# Mutating a nanobody against xanthine phosphoribosyltransferase

The nanobody covered a surface of xanthine phosphoribosyltransferase, a purine salvage enzyme from Pseudomonadota, formed by two helices and the loops beside them. The helices offered aliphatic side chains among polar and charged ones, while the loops exposed backbone groups able to form hydrogen bonds.

Target sequence: MHELDQRIRAEAVYLGDGIVKLDSFLNHRIDTLLMTQIGVELARLLIAAGASSVSTVLTAETSGIAPALTTAQALGVPMVFARKKRPATLAAECYQSSARSHTKGEIATLYVSTEFLSRDDRVVIVDDFLGTGETAEALLDLVEQSSATLCGIGYVIEKVYEHGRDHMRKIDAPIVSLARIDIDNEQVVLR

Starting nanobody: QVQLVESGGGLVQPGGSLRLSCAASGFRLRSNLTSWVRQAPGEGFEWVSSIFWNGIISDGDSAKGRFTTSRDDAKNTLYLQMSNLQPEDTGVYYCATNVRNENGRSEFSWGQGTQVTVSS

Folding the sequences together gives this model.
Amino acid sequence: MHELDQRIRAEAVYLGDGIVKLDSFLNHRIDTLLMTQIGVELARLLIAAGASSVSTVLTAETSGIAPALTTAQALGVPMVFARKKRPATLAAECYQSSARSHTKGEIATLYVSTEFLSRDDRVVIVDDFLGTGETAEALLDLVEQSSATLCGIGYVIEKVYEHGRDHMRKIDAPIVSLARIDIDNEQVVLR
Amino acid sequence: QVQLVESGGGLVQPGGSLRLSCAASGFRLRSNLTSWVRQAPGEGFEWVSSIFWNGIISDGDSAKGRFTTSRDDAKNTLYLQMSNLQPEDTGVYYCATNVRNENGRSEFSWGQGTQVTVSS
Repeated sequence: MHELDQRIRAEAVYLGDGIVKLDSFLNHRIDTLLMTQIGVELARLLIAAGASSVSTVLTAETSGIAPALTTAQALGVPMVFARKKRPATLAAECYQSSARSHTKGEIATLYVSTEFLSRDDRVVIVDDFLGTGETAEALLDLVEQSSATLCGIGYVIEKVYEHGRDHMRKIDAPIVSLARIDIDNEQVVLR
Repeated sequence: QVQLVESGGGLVQPGGSLRLSCAASGFRLRSNLTSWVRQAPGEGFEWVSSIFWNGIISDGDSAKGRFTTSRDDAKNTLYLQMSNLQPEDTGVYYCATNVRNENGRSEFSWGQGTQVTVSS
């Protein structure tokens, strides 16, 4: 995606230790036109890769919500986001996942109300970054618990140097990324 | 039932102009993302432009500076005004959308397309 690549080249900040800051347009201040274009392109790539008859887009709060929302709008379906904390008003049962971080021990548990994800759903997962794949594993666990069909996974940015594709469980659905970044000579480069 | 009907294609010489139309029914252009796409013989689809539900237009690289996308909400019709056409613009032009069907599933739809041929 040309506009995204140009924005990354112009505005990405490398902070060391594999940390890339895209706060100027993606993660803190959101360029809303670009984010809409991101959702259109993710929807196109997912369909072209074989995601069909999607009923819902799934992500986790917080940074994944914006690209998931625009992808859901392009597909014409609702989106659902997993909560990082147990709801204070537990009116319905929740699916609950937990995935361990190799760097943090146990990551925060993700929750989705059983009202909004079920075996009749055909799901795409959308997130802003593919890093080590740990958030993806937690979302995959929620899809498995709900017995929904996984149709695909879409990322705005894949951090190739974190090897998330290799760390994820084997899935029978496409995984697409709009931009692939690496670190070369202490600078962000596009692959 | 969702239907998209493209028209306005034809044979033109290099540097010529065409205006394509897409008549939509079974959904509102104002409530959906709709796109122009094209396919050259033996090639994959290329996105030409999109018009968002709020009327904002995003042009692909091939469209910038030469093609203008517009929408008539009263007629539920999408347009592509093409100018300075080159042989590389030859192909079948489709309008395409995603709509939620009665089962709550996203359904990708396009029409039969309209042929644009640019040759001397």

All structures and binding outcomes described here were computed rather than measured. Residues are numbered sequentially along each chain, not by an antibody scheme.

Initially, binder Leu33 in CDR1, the first complementarity-determining region, lay against target Val40. CDR2 met target Thr36, Gln37, Val40 and Gln73, and CDR3 reached across target Leu75 to the loops and Arg122.

## Round 1: Leu33Phe and Asn98Leu

Judged against the starting design, the Leu33Phe and Asn98Leu variant had a firmer predicted hold. Binder Phe33 gave up target Val40 for glancing contacts with Ala43, Ile47 and Ala74. In CDR3, Leu98 lay against target Leu75 as asparagine had, plausibly a better match for that nonpolar neighbour. The pose also shifted, and binder Ser58 exchanged its hydrogen bond to target Gln37 for one to Glu41. Neither mutation could be credited alone, and both entered the working design.

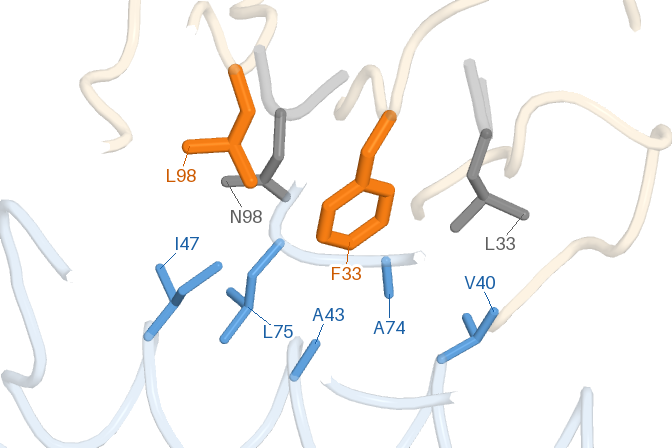
Asn98Leu and Leu33Phe, with old side chains in gray, new ones in orange, and target Val40, Ala43, Ile47, Ala74 and Leu75 in blue. In every panel, a dashed line is a polar contact in that particular model; the text goes by what most predictions agree on, which may be fewer bonds.

## Round 2: Phe52Tyr, Ser58Gln and Arg105Asn

Modelling indicated that these mutations greatly weakened the interface. In CDR2, Phe52 had rested on target Val40, Gln73 and Ala74, and Ser58 had hydrogen-bonded to target Glu41 and Arg44. In CDR3, Arg105 had bonded to the backbone of target Asp120, a reach asparagine probably could not match. The variant could not be placed reliably, so its contacts were unknown, and it was discarded.

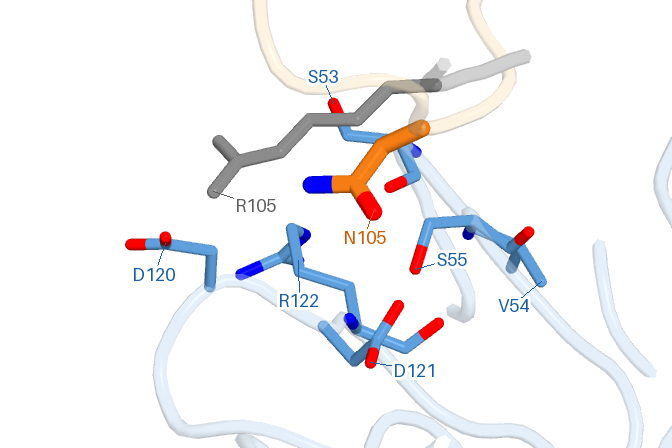
Arg105Asn, overlaid on the earlier pose, near target Ser53, Asp120 and Arg122.

## Round 3: Arg105Leu and Ser106Met

With Arg105Leu and Ser106Met, predicted binding deteriorated sharply relative to the working design. Binder Ser106 had paired its backbone with target Ser53 and Val54 and bonded to the backbone of Leu75. Neither new side chain could donate a hydrogen bond, which may have loosened CDR3, although no dependable pose emerged to show it. The pair was dropped.

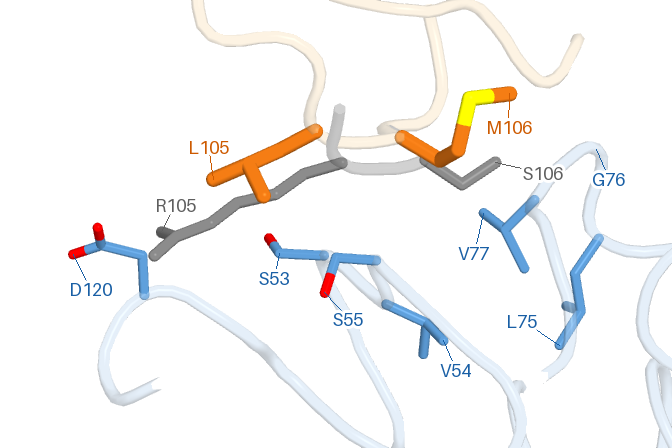
Arg105Leu and Ser106Met, overlaid on the earlier pose, beside target Ser53, Val54, Leu75 and Asp120.

## Round 4: Asn32Tyr, Ile56Val and Ser106Ala

This variant's predicted hold was looser than the working design's. Binder position 32 made no lasting contact either way. In CDR2, the shorter Val56 kept target Val40 but lost Thr36 and Gln37. Binder Ala106 retained the backbone bond to target Val54 but not those to Ser53 and Leu75, the latter probably for want of a hydroxyl. The variant was set aside.

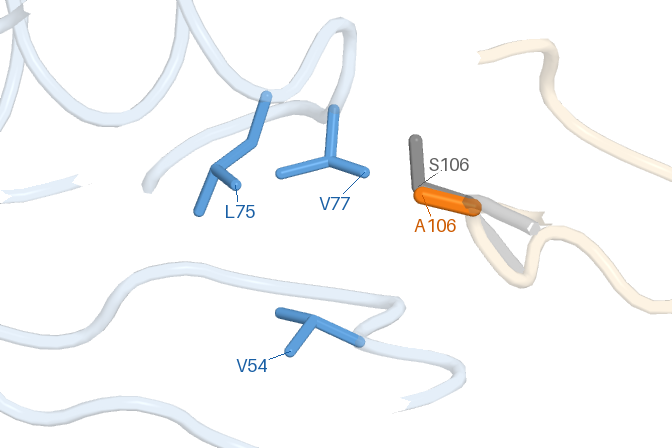
Ser106Ala with target Val54, Leu75 and Val77.

## Round 5: Ile56Leu, Asp59Asn and Gly104Tyr

The model found that these mutations weakened the interface, and they were not kept. Binder Leu56 touched target Thr36 and Gln37 but lost Val40, perhaps because leucine branches farther from the backbone than isoleucine. Binder Asn59 only grazed target Arg44, as aspartate had, and Tyr104 in CDR3 added bulk without close contact. Binder Arg100 also parted from target Pro78.

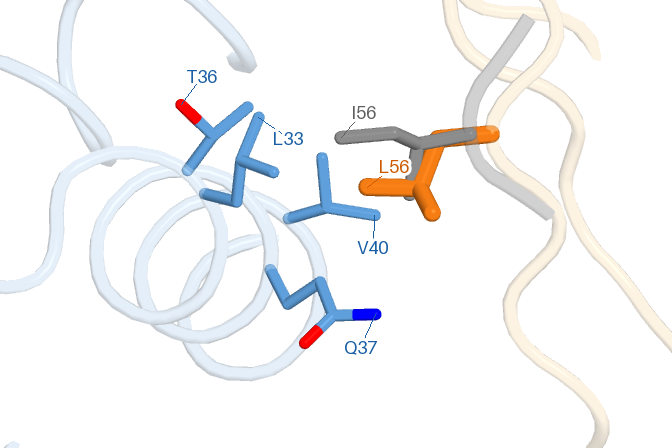
Ile56Leu with target Thr36, Gln37 and Val40.

## Round 6: Phe52Ile and Ser58Arg

Computed binding fell far below that of the working design with Phe52Ile and Ser58Arg, and both were discarded. No trustworthy pose was obtained. Isoleucine removed the ring that had spanned both target helices, while arginine put a long cation where serine had bonded to target Glu41 and Arg44. Crowding or repulsion by Arg44 was a possible cause.

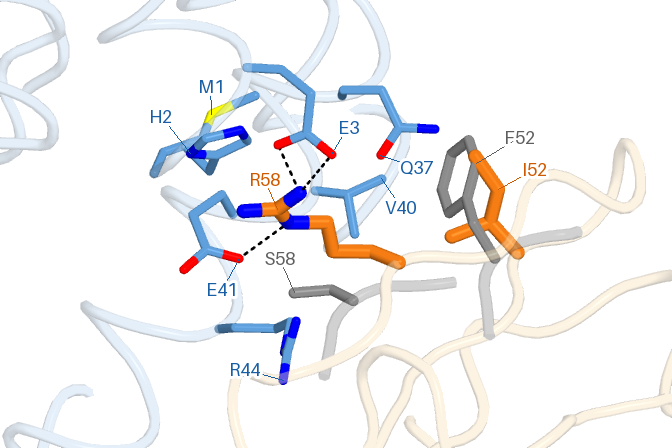
Ser58Arg and Phe52Ile with target Gln37, Val40, Glu41 and Arg44.

## Round 7: Ser50Gly, Gly104Asn and Ser106Gly

Against the working design, this variant's expected hold was much looser. Binder Ser50 had only brushed target Arg44, and binder Gly104 had skimmed target Val54, Ser55 and Val77. Glycine at binder position 106 removed a hydroxyl and may have made a hydrogen-bonded stretch too flexible, but the variant's placement was too uncertain to tell. None was retained.

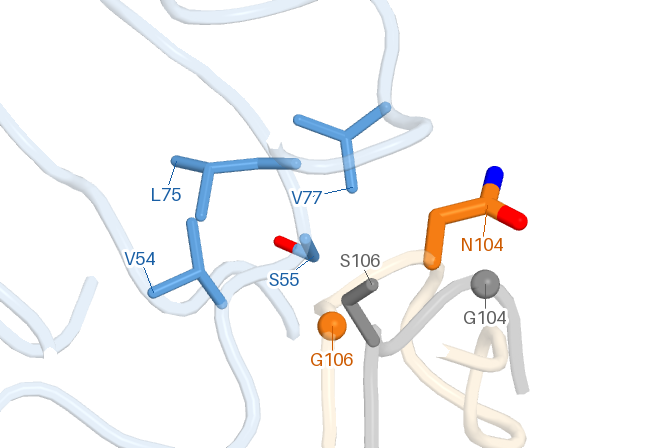
Ser106Gly and Gly104Asn, overlaid on the earlier pose, near target Val54, Ser55, Leu75 and Val77.

## Round 8: Arg100Thr and Glu107Gln

Arg100Thr and Glu107Gln severely weakened the modelled interface and were dropped. Binder Arg100 had leaned on target Pro78, and binder Glu107 had hydrogen-bonded to target Ser53. Shortening the first and neutralising both may have disturbed these contacts or the shape of CDR3, though the calculation settled on no clear arrangement.

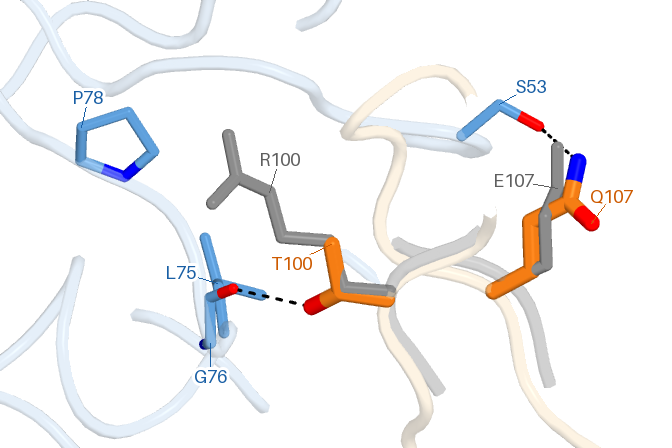
Arg100Thr and Glu107Gln with target Ser53, Leu75, Gly76 and Pro78.

## Round 9: Phe33Asn and Gly104Gln

Predicted binding declined with Phe33Asn and Gly104Gln, so the working design stood. Binder Asn33 gained hydrogen bonds to the backbone of target Gln73 and Ala74 but left Ala43 and Ile47. Those bonds may not have repaid the cost of removing an amide from water. Binder Gln104 made only faint contact, and Arg100 again lost target Pro78.

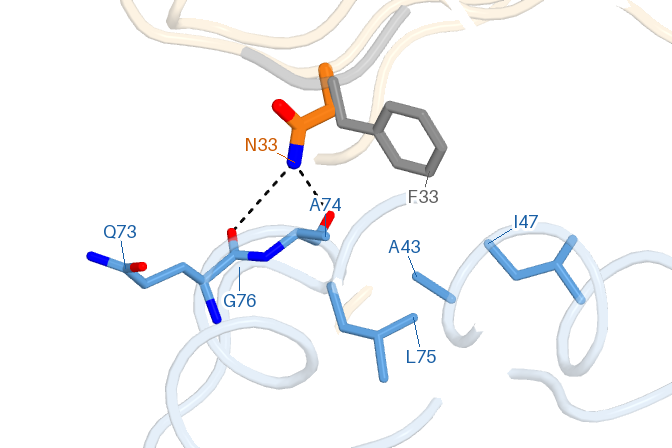
Phe33Asn with target Ala43, Ile47, Gln73 and Ala74.

## Round 10: Phe52Ala, Ile56Val and Ile57Thr

Compared with the working design, this variant had a far firmer predicted hold. Binder Ala52 kept only target Val40, binder Val56 kept target Gln37 and Val40, and binder Thr57 now grazed Val40. The main gains lay elsewhere: binder Phe33 settled against target Ala43 and Arg44, and binder Ser58 against target Val40. A less bulky CDR2 may have let its neighbours sit closer to the helix. No mutation was isolated, and Ile56Val had also appeared in the weaker variant of round 4. All three were carried forward.

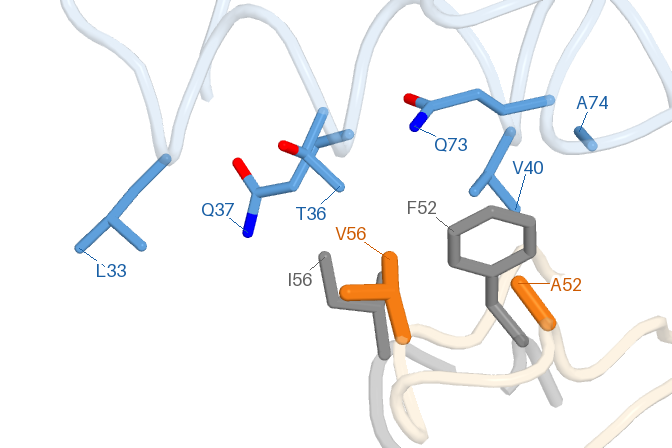
Ile56Val and Phe52Ala with target Thr36, Gln37, Val40, Gln73 and Ala74.

## Round 11: Gly104Thr and Glu107Gln

According to the model, Gly104Thr and Glu107Gln greatly weakened the new working design's interface. The contacts did not explain this: binder Gln107 still bonded to target Ser53, and binder position 104 remained peripheral. The lost charge or glycine's backbone freedom might have mattered. Neither mutation was kept.

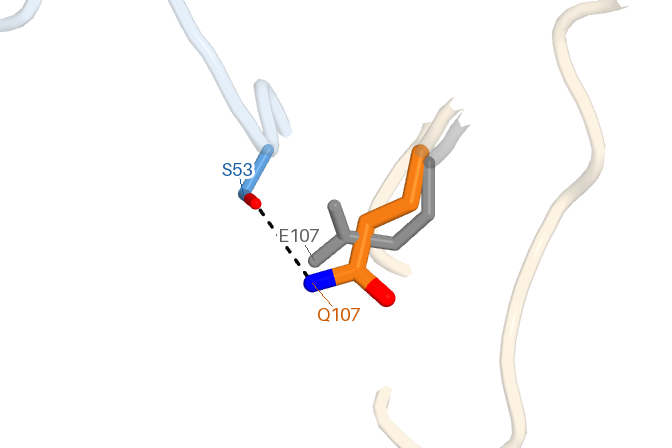
Glu107Gln beside target Ser53.

## Round 12: Asn54Phe, Leu98Gln and Arg105Pro

With these mutations, computed binding deteriorated relative to the working design. In CDR2, Phe54 spread over target Thr36, Val40, Gln73 and Ala74, where asparagine had only skimmed Thr36. However, binder Gln98 left target Leu75 to bond with the backbone of Ser53 and Val54, Pro105 made no lasting contact, and Ser106 lost its bond to target Val54. Disruption of CDR3 apparently outweighed the added contacts, and the variant was discarded.

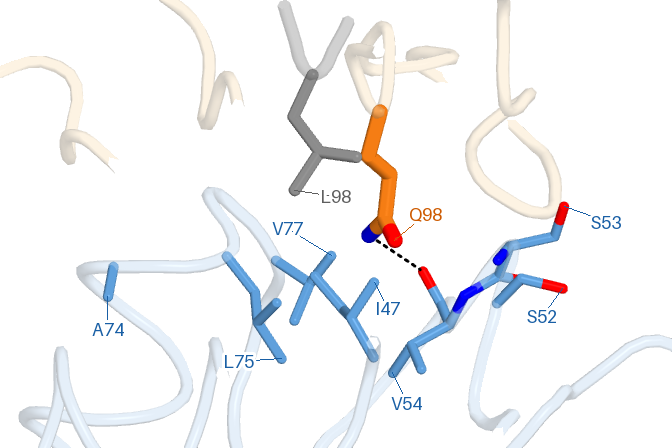
Leu98Gln with target Ile47, Ser53, Val54 and Leu75.

## Round 13: Arg105Ser and Phe108Leu

The Arg105Ser and Phe108Leu variant had a far looser predicted hold than the working design and was dropped. Binder Ser105 touched target Ser55 but lost Ser53, Arg122 and the bond to Asp120. In CDR3, Leu108 still met target Ile47. Arginine's reach may have been worth its proximity to the like-charged Arg122, although loss of the aromatic ring could also have contributed.

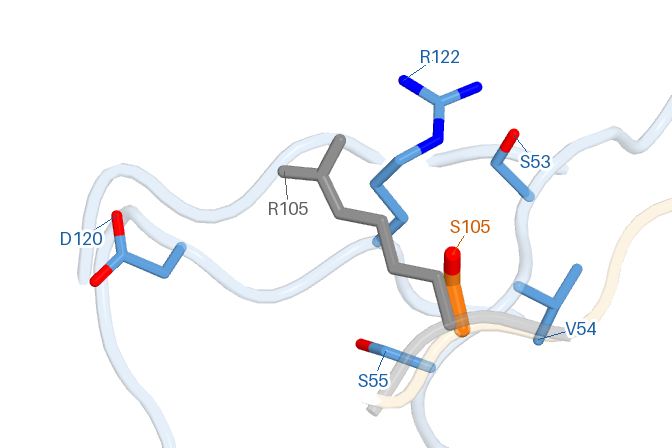
Arg105Ser with target Ser53, Ser55, Asp120 and Arg122.

## Round 14: Ser58Leu and Arg105Ile

Modelling showed Ser58Leu and Arg105Ile weakening the interface, and neither was adopted. Binder Leu58 still touched target Val40 and Glu41, and binder Ile105 still touched target Ser53 and Arg122, but both positions lost their hydrogen bonds. Binder Phe33 also moved from target Ala43, Arg44 and Ile47 to Val40. Nonpolar contact seemed a poor substitute for those bonds.

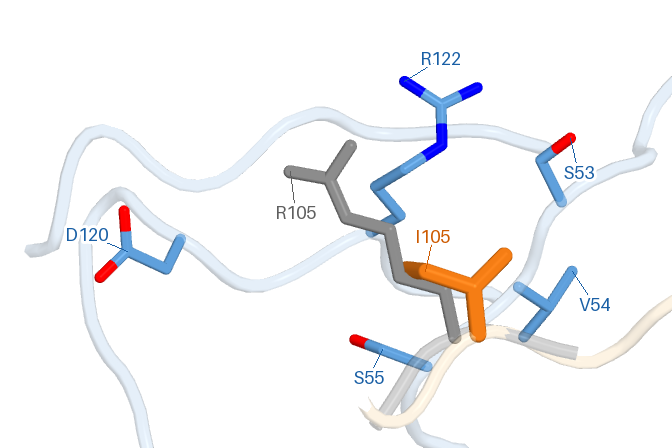
Arg105Ile with target Ser53, Asp120 and Arg122.

## Round 15: Asp59Lys, Leu98Phe and Glu107Pro

Expected binding worsened greatly with these mutations, leaving the working design unchanged. Without a credible pose, the causes remained conjectural. Lysine brought positive charge to a binder position whose backbone had bonded to target Arg44, phenylalanine may have crowded target Leu75, and proline removed the side chain that had met target Ser53.

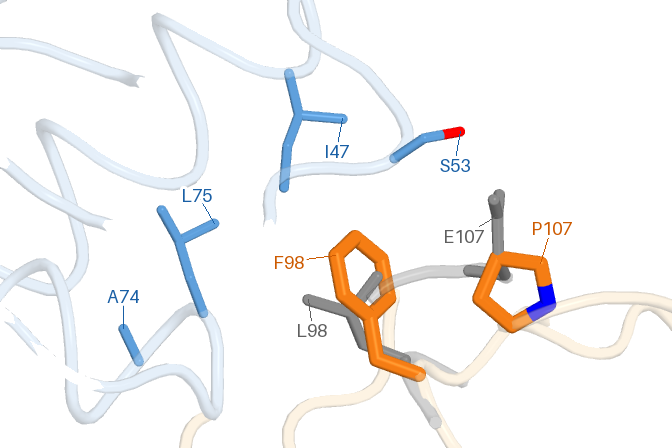
Leu98Phe and Glu107Pro, overlaid on the earlier pose, near target Ile47, Ser53, Ala74 and Leu75.

## Round 16: Phe33Leu and Ser58Ala

Judged against the working design, the Phe33Leu and Ser58Ala variant had a looser computed hold. Binder Phe33 had sat closely against target Ala43, Arg44, Ile47 and Ala74, whereas leucine merely brushed Val40, Ile47 and Ala74. Binder Ala58 kept its neighbours but, lacking a hydroxyl, lost the bonds to target Glu41 and Arg44. Either loss could have been responsible, and the pair was dropped.

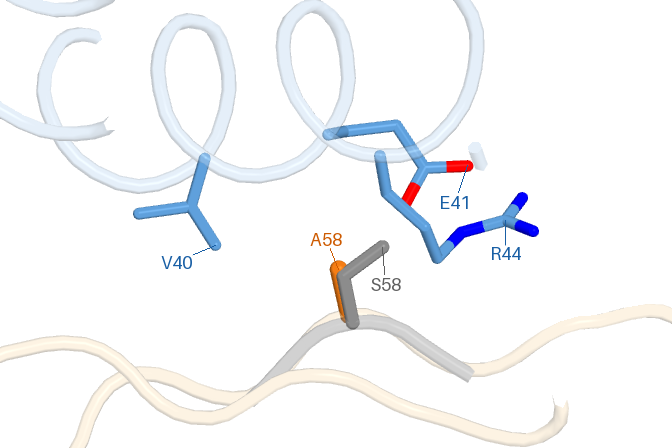
Ser58Ala with target Val40, Glu41 and Arg44.

## Round 17: Trp53Ser, Asn54Gly and Ser58Ile

These CDR2 mutations greatly weakened the predicted interface and were not retained. Binder Trp53 had covered target Gln73 and Ala74, but neither its serine replacement nor the adjacent Gly54 held any steady contact. Binder Ile58 kept only target Val40, and binder Phe33 lost target Ala43 and Ile47. The nanobody appeared to have loosened from both helices.

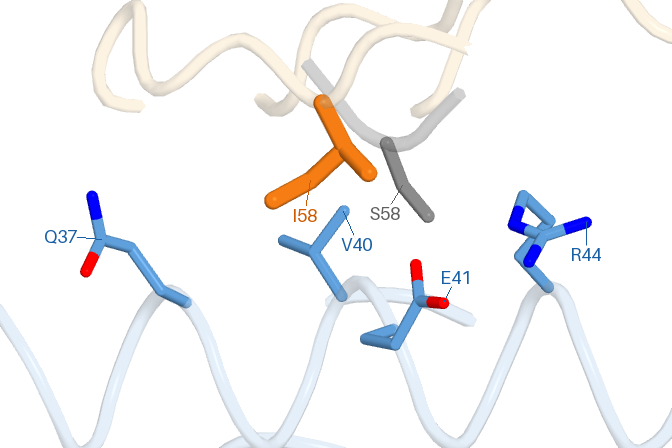
Ser58Ile with target Gln37, Val40, Glu41 and Arg44.

## The resulting design and the target's preferences

The best design came from round 10. It carried Leu33Phe, Phe52Ala, Ile56Val, Ile57Thr and Asn98Leu, had a confidently modelled interface, and was predicted to bind far better than the start.

Final sequence: QVQLVESGGGLVQPGGSLRLSCAASGFRLRSNFTSWVRQAPGEGFEWVSSIAWNGVTSDGDSAKGRFTTSRDDAKNTLYLQMSNLQPEDTGVYYCATLVRNENGRSEFSWGQGTQVTVSS

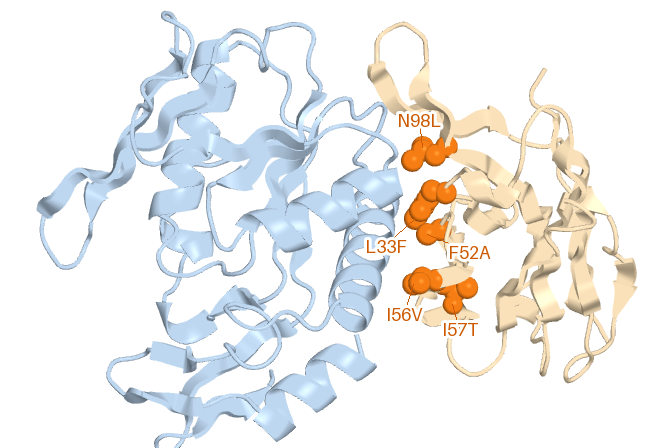
The final complex, with the target in pale blue, the binder in pale orange and side chains differing from the start as orange spheres.

Because mutations always came in groups, the preferences at single positions are inferences. On the helices, the predictions favoured well-fitted nonpolar binder side chains: aromatic Phe33 against target Ala43, Arg44, Ile47 and Ala74, Trp53 over target Gln73 and Ala74, Leu98 on target Leu75, and Phe108 on target Ile47. Around target Val40 they favoured a compact CDR2, with Ala52, Val56 and Thr57 together. A small hydroxyl at binder position 58 suited target Glu41 and Arg44.

Along the loops, the predictions favoured hydrogen bonding from CDR3: the long Arg105 to the backbone of target Asp120, Ser106 to that of target Ser53, Val54 and Leu75, and Glu107 to target Ser53. They argued against polar replacements at binder positions 33 and 98, and against replacing binder Ser58, Gly104, Arg105, Ser106 or Glu107, since every variant that did so was predicted to bind less well.